The target is a DUF3077 domain-containing protein from Pseudomonas, or possibly one domain of it.

Target sequence: MAGPNWGELLLSIEDFPSALGKQPLSAEQVERLKSIANASSSYSGILNSGISAIGWSIAASADNEDFGIDANEVRNLGWLMQALGKLSQHLSDLHGEAEYRLQHCPRAESPAE

Starting minibinder, 70 residues: NNSGKSMSSASQELLRELVEGHKNPDLRGALARAIKMLEKVGSEDALAVAEVLSDLYDFLEEEVAEAEAQ

Computed backbone of the complex, before any changes:
């Protein structure tokens, strides 16, 4: 199964029953939630590493007196890092929400036999 | 009962911010520059980040194109 794309990571949680509503998850929804939980955790970690690397790259560029990074570039990269920080936090929250639903929502499985 | 915010509302606000930022060529350029910086670093971790950000760039390109076609 292909992993979720960015649209799925940003918008899909509404496609699933709320744990507070106690509506069951289908087998397909369980697999989608597992995929979302795995991808959101992985991407959050990757984004955090990326923010660190971007910060380091800015510092290295600023130390080169023959090649300067101008104030507009710094401002725009700063905005980007803020946006990536918000995105990483969203993915952490999504991971927690997906895991919570996997742990607490009932399953729409066959009756006991 | 939940009070205040939902995950859906926060998600939609974040998507709107990202799309609006991507419409601005300076901010779109900042994302592209970050990808190129990471590719220049070239470590396995930096390349993984560059790949994730490249996918985000392409996704936002599609979202902006869709919004401007409206």
């Amino acid at each position: 199964m292909a992993g979720p794309n960015w649209g799925e990571l940003l918008l899909s949680i509404e496609d699933f029953p709320s744990a507070l509503g106690k509506q069951p998850l289908s087998a397909e929804q369980v697999e989608r939630l597992k995929s979302i939980a795995n991808a959101s955790s992985s991407y959050s970690g990757i984004l955090n590493s990326g923010i660190s690397a971007i910060g380091w790259s800015i510092a290295a560029s600023a130390d080169n007196e023959d090649f300067g990074i101008d104030a507009n570039e710094v401002r725009n990269l700063g905005w980007l890092m803020q946006a990536l920080g918000k995105l990483s936090q969203h993915l952490s929250d999504l991971h927690g929400e997906a895991e919570y639903r996997l742990q607490h929502c009932p399953r729409a499985e066959s009756p006991a036999e | 009962n939940n009070s205040g915010k939902s995950m859906s509302s926060a998600s939609q606000e974040l998507l709107r911010e990202l799309v609006e930022g991507h419409k601005n060529p300076d901010l779109r350029g900042a994302l592209a520059r970050a990808i190129k910086m990471l590719e220049k670093v070239g470590s396995e971790d930096a390349l993984a980040v560059a790949e994730v950000l490249s996918d985000l760039y392409d996704f936002l390109e599609e979202e902006v194109a869709e919004a401007e076609a409206q």

All structures here are computed, and every verdict on binding is drawn from those models rather than from measurement.

The starting design lays three helices against a largely helical target surface. On binder helix 1, Met7 rests against the target's Asp93 and Leu94, Leu14 lies along its Lys86, Leu87 and His90, and Glu17 forms a salt bridge with its Lys86. On helix 2, Leu27 and Leu31 cover the target's Asn76, Trp79 and Leu80, while Arg33 pairs with its Glu73. Helix 3 sets Val49 against the target's Ile46, Ser49 and Gly50, and gathers Val52, Leu56 and Phe59 around its Trp6. This design is the current lead as the rounds begin, and all mutations are in the binder.

## Round 1

What happens to affinity when Met7Asn, Glu17Asp, Leu27Val and Leu31Val are introduced together?

Prediction: Affinity falls sharply.

Asn7 gives up methionine's contacts with the target's Asp93 and Leu94 and only grazes its Ile13. Val27 keeps the target's Trp79 but loses Asn76. Asp17 preserves the salt bridge, and Val31 still reaches the target's Leu80. Shorter side chains probably fill the interface less well, though no single mutation can be blamed.

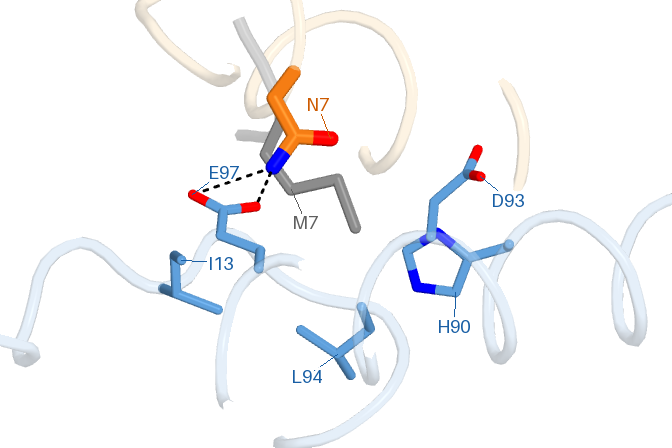
Met7Asn is shown with the target's Ile13, Asp93 and Leu94, with the old side chain gray, the new one orange and target residues blue. In every panel, a dashed line is a polar contact in that particular model; the text counts only contacts that most of the models share.

## Round 2

Would the binder bind better or worse after Glu17Asn, Asp26Gln, Leu31Asn and Arg33Leu?

Prediction: Worse, apparently.

The salt bridges to the target's Lys86 and Glu73 both disappear: Asn17 finds no lasting partner, and Leu33 only brushes Glu73. Gln26 stays peripheral, while Asn31 puts a polar amide against the target's nonpolar Leu80. Any of these could contribute.

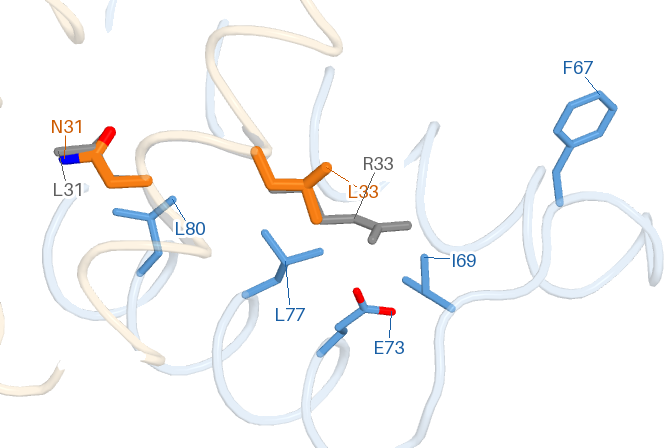
Arg33Leu and Leu31Asn are shown with the target's Glu73, Leu77 and Leu80.

## Round 3

Is the variant with Gly29Ser and Arg33Ser a gain or a loss for binding?

Prediction: Seemingly a loss.

Position 29 makes no sustained contact with the target as either residue. Ser33 drops the salt bridge to the target's Glu73 and offers nothing in return, and the binder's Leu53 loses the target's Leu84. Emptying position 33 is the likelier cause, although the pair is not separated.

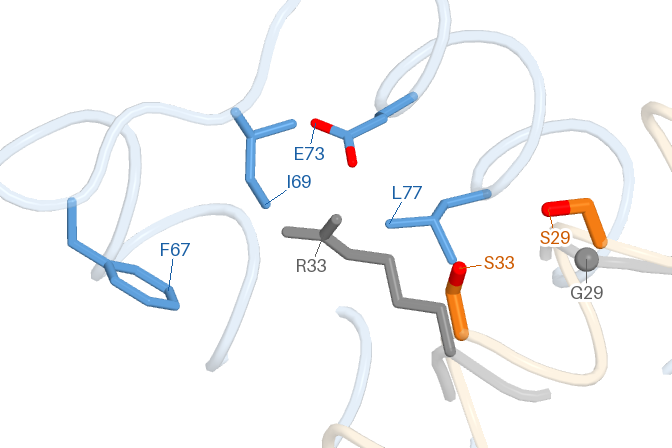
Arg33Ser and Gly29Ser are shown with the target's Phe67, Ile69, Glu73 and Leu77.

## Round 4

How is the thermodynamic favourability of binding affected by Leu14Trp?

Prediction: It goes down steeply.

Leucine fits against the target's Lys86, Leu87 and His90. With tryptophan, the binder can no longer be placed reliably, so there are no new contacts to read. The large, rigid indole may simply lack room here.

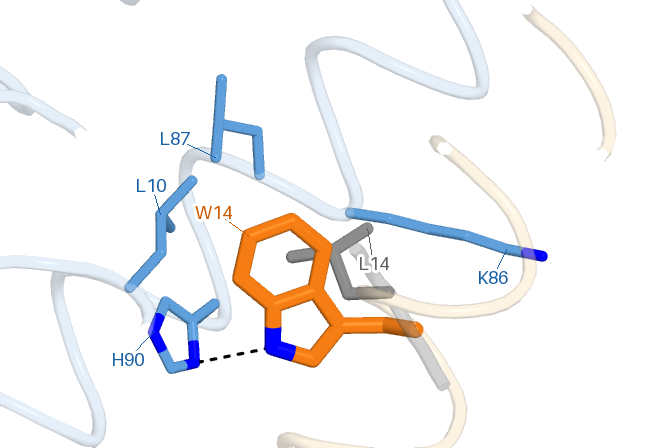
Leu14Trp is shown with the target's Lys86, Leu87 and His90.

## Round 5

Does Val49Ile help or hurt, or is it neutral?

Prediction: Neutral.

Isoleucine meets the target's Ile46, Ser49 and Gly50, just as valine does. The extra carbon seems to be tolerated without reaching anything new, and the current lead keeps valine.

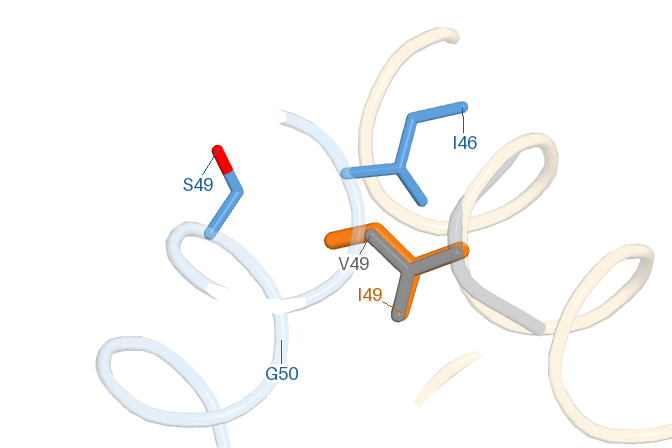
Val49Ile is shown with the target's Ile46, Ser49 and Gly50.

## Round 6

What happens to affinity when Gln12Glu is introduced?

Prediction: Affinity holds steady.

Gln12, on helix 1, has no regular partner on the target. Glutamate brings a negative charge near the target's Glu14, but water may screen the repulsion. The mutation is not kept.

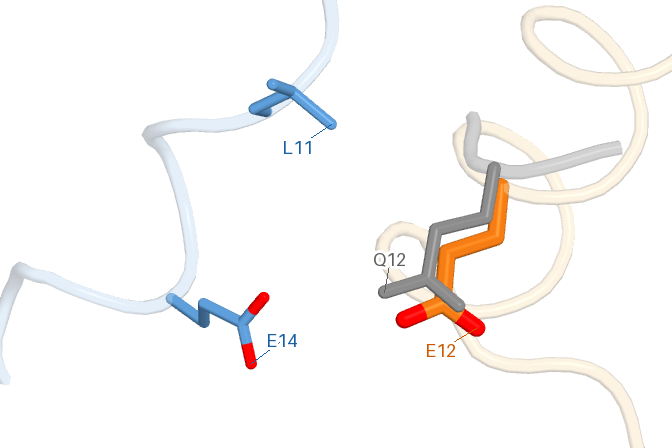
Gln12Glu is shown with the target's Leu11 and Glu14.

## Round 7

Would binding be better or worse after Leu14Asp, Ala48Thr, Val49His and Phe59Leu?

Prediction: Much worse.

The model finds no dependable arrangement for this complex. Asp14 puts a charge where leucine met the target's Leu87, and His49 brings a polar ring to the site by its Ile46. Leu59 removes the aromatic ring beside the target's Trp6, while Thr48 alters a marginal contact. The nonpolar interface probably suffers in several places, but their shares are unknown.

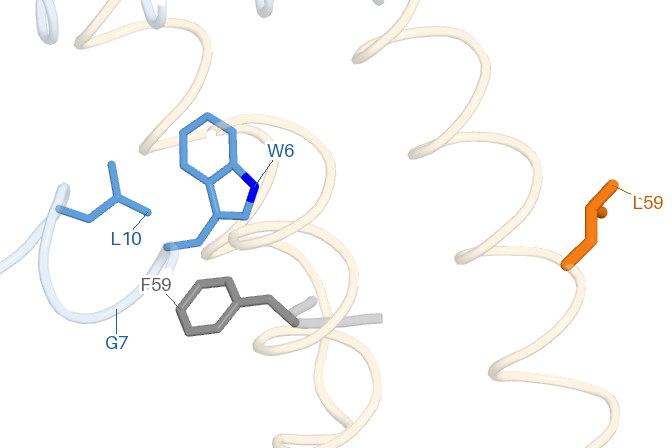
Phe59Leu is shown with the target's Trp6, Gly7 and Leu10, the variant being laid onto the earlier design's pose.

## Round 8

Do Leu15Phe, Leu27Ile, Leu31Phe and Met37Leu add up to a gain or a loss?

Prediction: Seemingly a loss.

Phe15 adds the target's Leu10 to its contact with Leu11, and Phe31 stays on the target's Leu80. However, Ile27 loses the target's Asn76, and Leu37 leaves its Ser57 for a faint touch on Ile69. All these residues remain hydrophobic, which suggests that shape matters too.

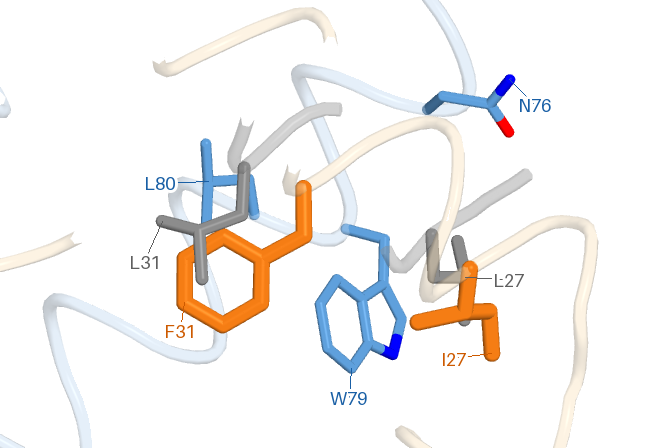
Leu27Ile and Leu31Phe are shown with the target's Asn76, Trp79 and Leu80.

## Round 9

How does Leu27Val alone affect the favourability of binding?

Prediction: It goes down.

Leucine lies against the target's Asn76 and Trp79, whereas valine here holds neither. Contacts also lapse between the binder's Leu14, Ala34 and Phe59 and the target's Lys86, Ile54 and Leu10, respectively. Position 27 appears to need reach, and valine may account for part of the round 1 result.

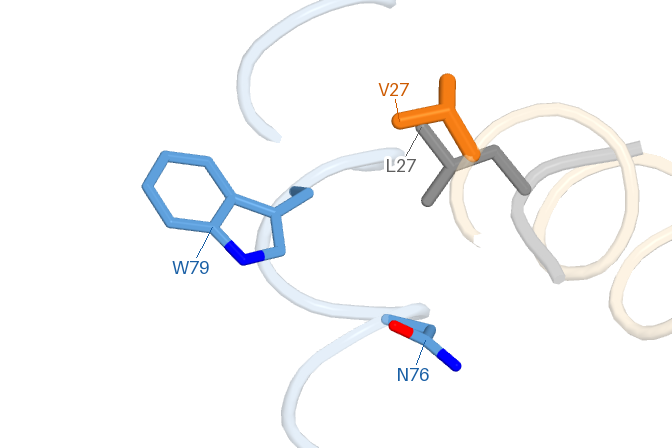
Leu27Val is shown with the target's Asn76 and Trp79.

## Round 10

How does Leu31Tyr rate: helpful, harmful or neutral?

Prediction: Helpful, and this variant becomes the current lead.

Tyrosine keeps the contact with the target's Leu80. Nearby, the binder's Asp26 takes over from Leu27 against the target's Asn76, and Arg33 adds the target's Leu77. The broad ring may seat helix 2 more snugly. No hydrogen bond from its hydroxyl to the target appears, and since phenylalanine was tried only with other mutations, the ring's role remains an inference.

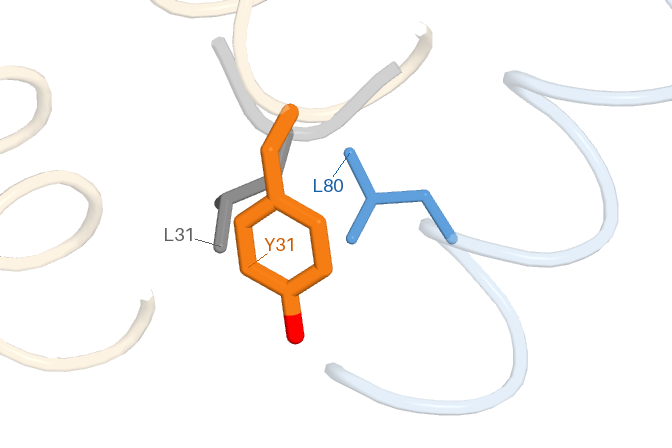
Leu31Tyr is shown with the target's Leu80.

## Round 11

What happens to affinity when Arg33His is introduced?

Prediction: Affinity falls, so arginine stays.

Arginine both pairs with the target's Glu73 and lies against its Leu77. Histidine touches the target's Ile69 and Glu73, but has neither the salt bridge nor the Leu77 contact. Giving up both probably costs more than the ring supplies.

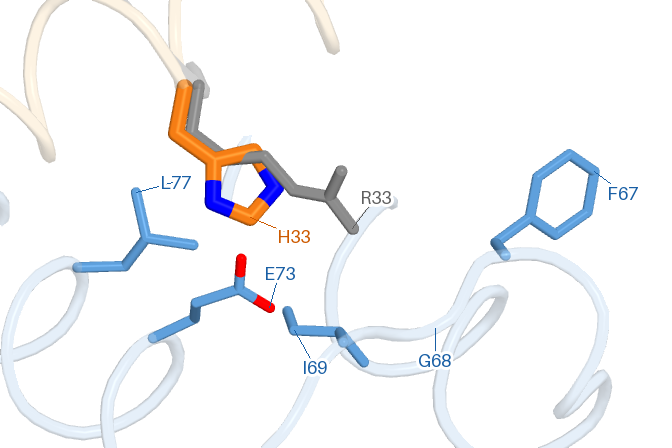
Arg33His is shown with the target's Ile69, Glu73 and Leu77.

## Round 12

Would the binder bind better or worse after Glu17Tyr?

Prediction: Neither; it should be similar.

The salt bridge to the target's Lys86 gives way to a hydrogen bond with its Gln82 and packing against Ala83 and Lys86. The exchange looks roughly even, suggesting that this position can work without a charge. The current lead retains glutamate.

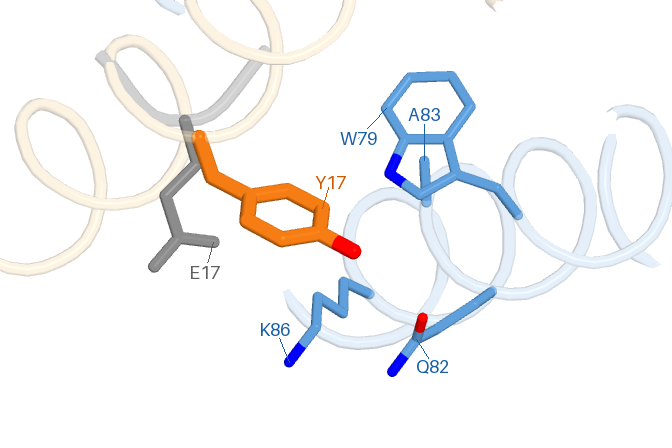
Glu17Tyr is shown with the target's Gln82, Ala83 and Lys86.

## Round 13

Is Arg33Leu together with Phe59Trp a gain or a loss?

Prediction: Seemingly a gain, and both mutations enter the current lead.

Leu33 forfeits the salt bridge but lies against the target's Glu73 and Leu77. Trp59 keeps the target's Trp6 and Gly7 while losing Leu10. On helix 1, Ser8 now hydrogen-bonds to the target's Glu14, and Ser11 to the backbone of its Leu10.

Neither mutation can be credited alone. Leu33 also appeared in round 2, where it did not reach the target's Leu77, so its value may depend on neighbours such as the binder's Tyr31.

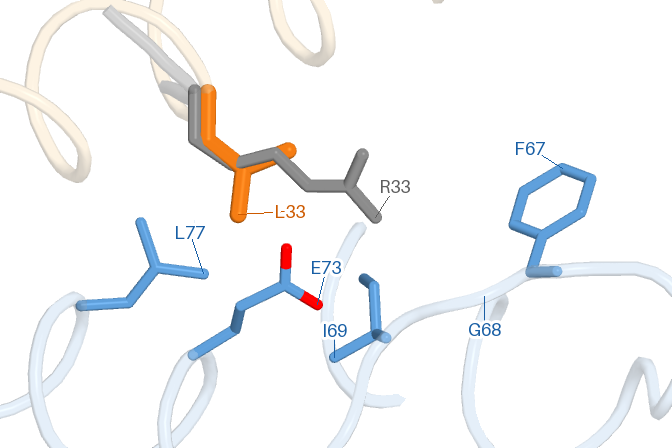
Arg33Leu is shown with the target's Ile69, Glu73 and Leu77.

## Round 14

How is the favourability of binding affected by Asp45Glu?

Prediction: It is essentially unaffected.

Asp45, on helix 3, makes no persistent contact, while the longer glutamate reaches the target's Ser49 and hydrogen-bonds to it. Such a bond may do little more than replace one to water. The mutation is not carried forward.

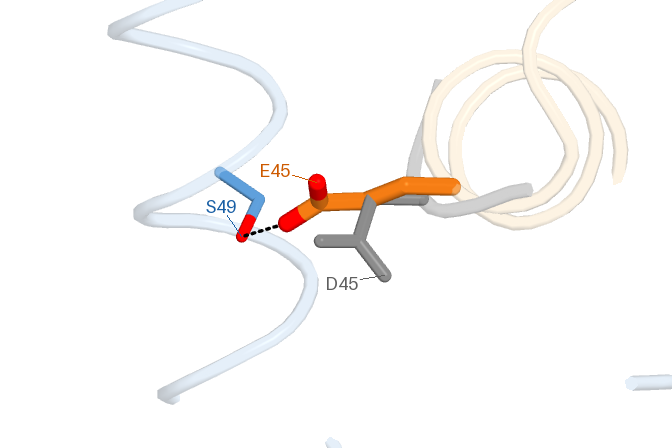
Asp45Glu is shown with the target's Ser49.

## Round 15

Do Leu14Met, Gly21Gln, Leu27Met and Val49Ala together help, hurt or make no difference?

Prediction: They help, and all four join the current lead.

Met14 keeps the target's Lys86, Leu87 and His90, perhaps flexing to fit where tryptophan could not. Gln21 adds a hydrogen bond to the backbone of the target's Trp79, where glycine had no partner. Met27 extends to the target's Asn76 while retaining Trp79 and Leu80.

Ala49 has only light contact with the target's Ile46 and Gly50, but the binder's Leu38 now meets Gly50, and its Leu18 meets the target's Leu87. The improvement belongs to the set as a whole.

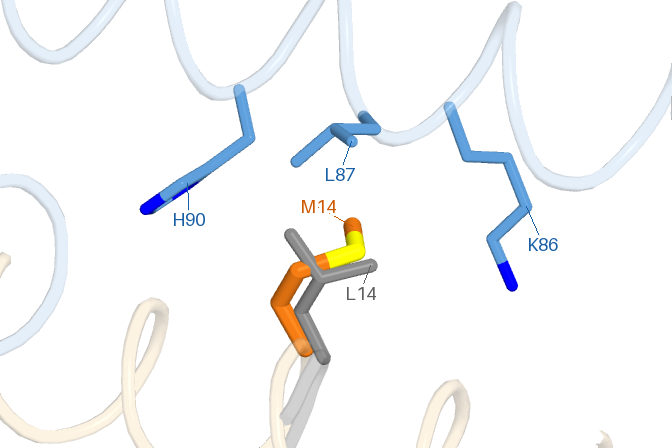
Leu14Met is shown with the target's Lys86, Leu87 and His90.

## Round 16

What happens to affinity when Trp59Phe restores the original residue?

Prediction: Affinity holds steady, and the current lead keeps tryptophan.

In this background, either ring contacts the target's Trp6, Gly7 and Leu10. Helix 1 trades partners: Ser8 and Ser11 lose their hydrogen bonds to the target's Glu14 and Leu10, while Ser6 gains one to its Asp15. Tryptophan thus looks dispensable, hinting that Leu33 mattered in round 13, though the design has since changed.

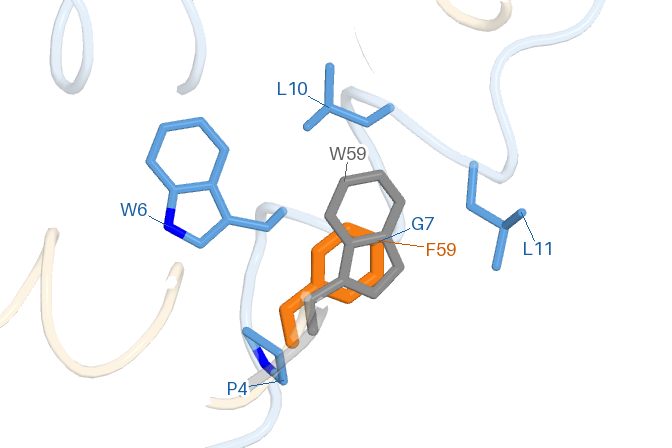
Trp59Phe is shown with the target's Trp6, Gly7 and Leu10.

## Round 17

Would binding be better or worse after Ala10Gln, Gln21Met, Met27Asn and Val52Phe?

Prediction: Worse, apparently.

Met21 rests against the target's Trp79 and Ala83 but cannot make glutamine's hydrogen bond. Asn27 loses the target's Asn76 and Leu80 and only skims Trp79. Gln10 stays marginal, and Phe52 keeps valine's partners, the target's Trp6, Tyr43, Ile46 and Leu47. The losses at positions 21 and 27 are plausible causes, but neither is isolated.

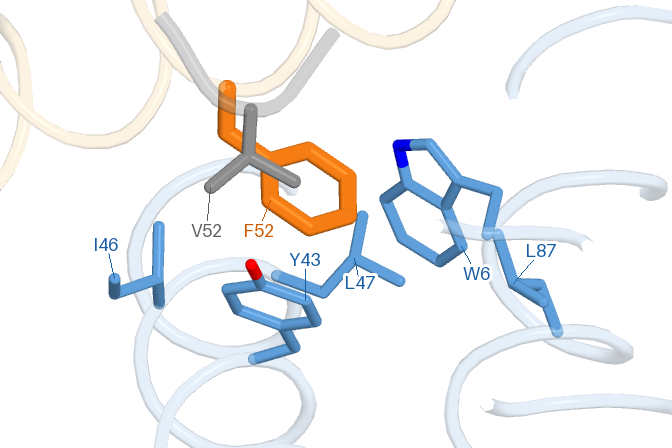
Val52Phe is shown with the target's Trp6, Tyr43, Ile46 and Leu47.

## The final design

The best design is the one from round 15, carrying Leu14Met, Gly21Gln, Leu27Met, Leu31Tyr, Arg33Leu, Val49Ala and Phe59Trp. Its interface is modelled with confidence, and it is predicted to bind far better than the start.

Final sequence: NNSGKSMSSASQEMLRELVEQHKNPDMRGAYALAIKMLEKVGSEDALAAAEVLSDLYDWLEEEVAEAEAQ

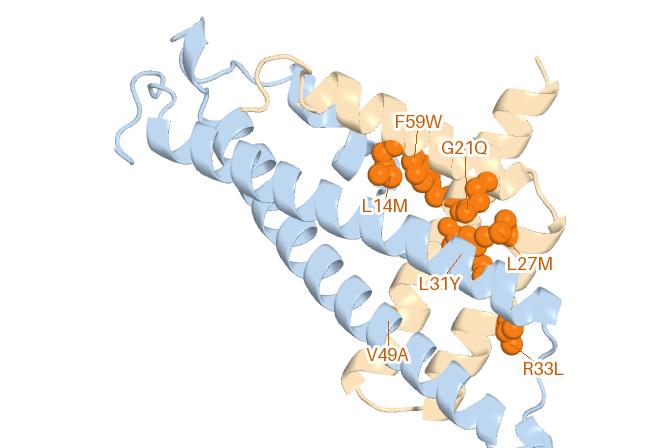
The whole final complex is shown with the target pale blue, the binder pale orange and side chains that differ from the start as orange spheres.

## What this target wants

The predictions favor broad, mostly nonpolar contact from all three binder helices. On helix 1, they favor leucine or methionine at position 14, against the target's Lys86, Leu87 and His90. Position 17 accepts glutamate or tyrosine beside the target's Lys86, and the best design also uses Met7 near the target's Leu94 and Gln21 against the backbone of its Trp79.

On helix 2, they favor leucine or methionine at 27 to reach the target's Trp79, and tyrosine at 31 against its Leu80. Position 33 suits arginine paired with the target's Glu73, or leucine when it can also reach Leu77. On helix 3, either phenylalanine or tryptophan serves at 59, joining Val52 and Leu56 around the target's Trp6, while 49 tolerates small to medium aliphatic residues.

The clearest things to avoid are tryptophan at 14, valine at 27 and histidine at 33. Short polar replacements at 7, 14, 27, 31 and 33 are also suspect, although they appear only in combinations. An added hydrogen bond from a peripheral position such as 45 is expected to bring little by itself.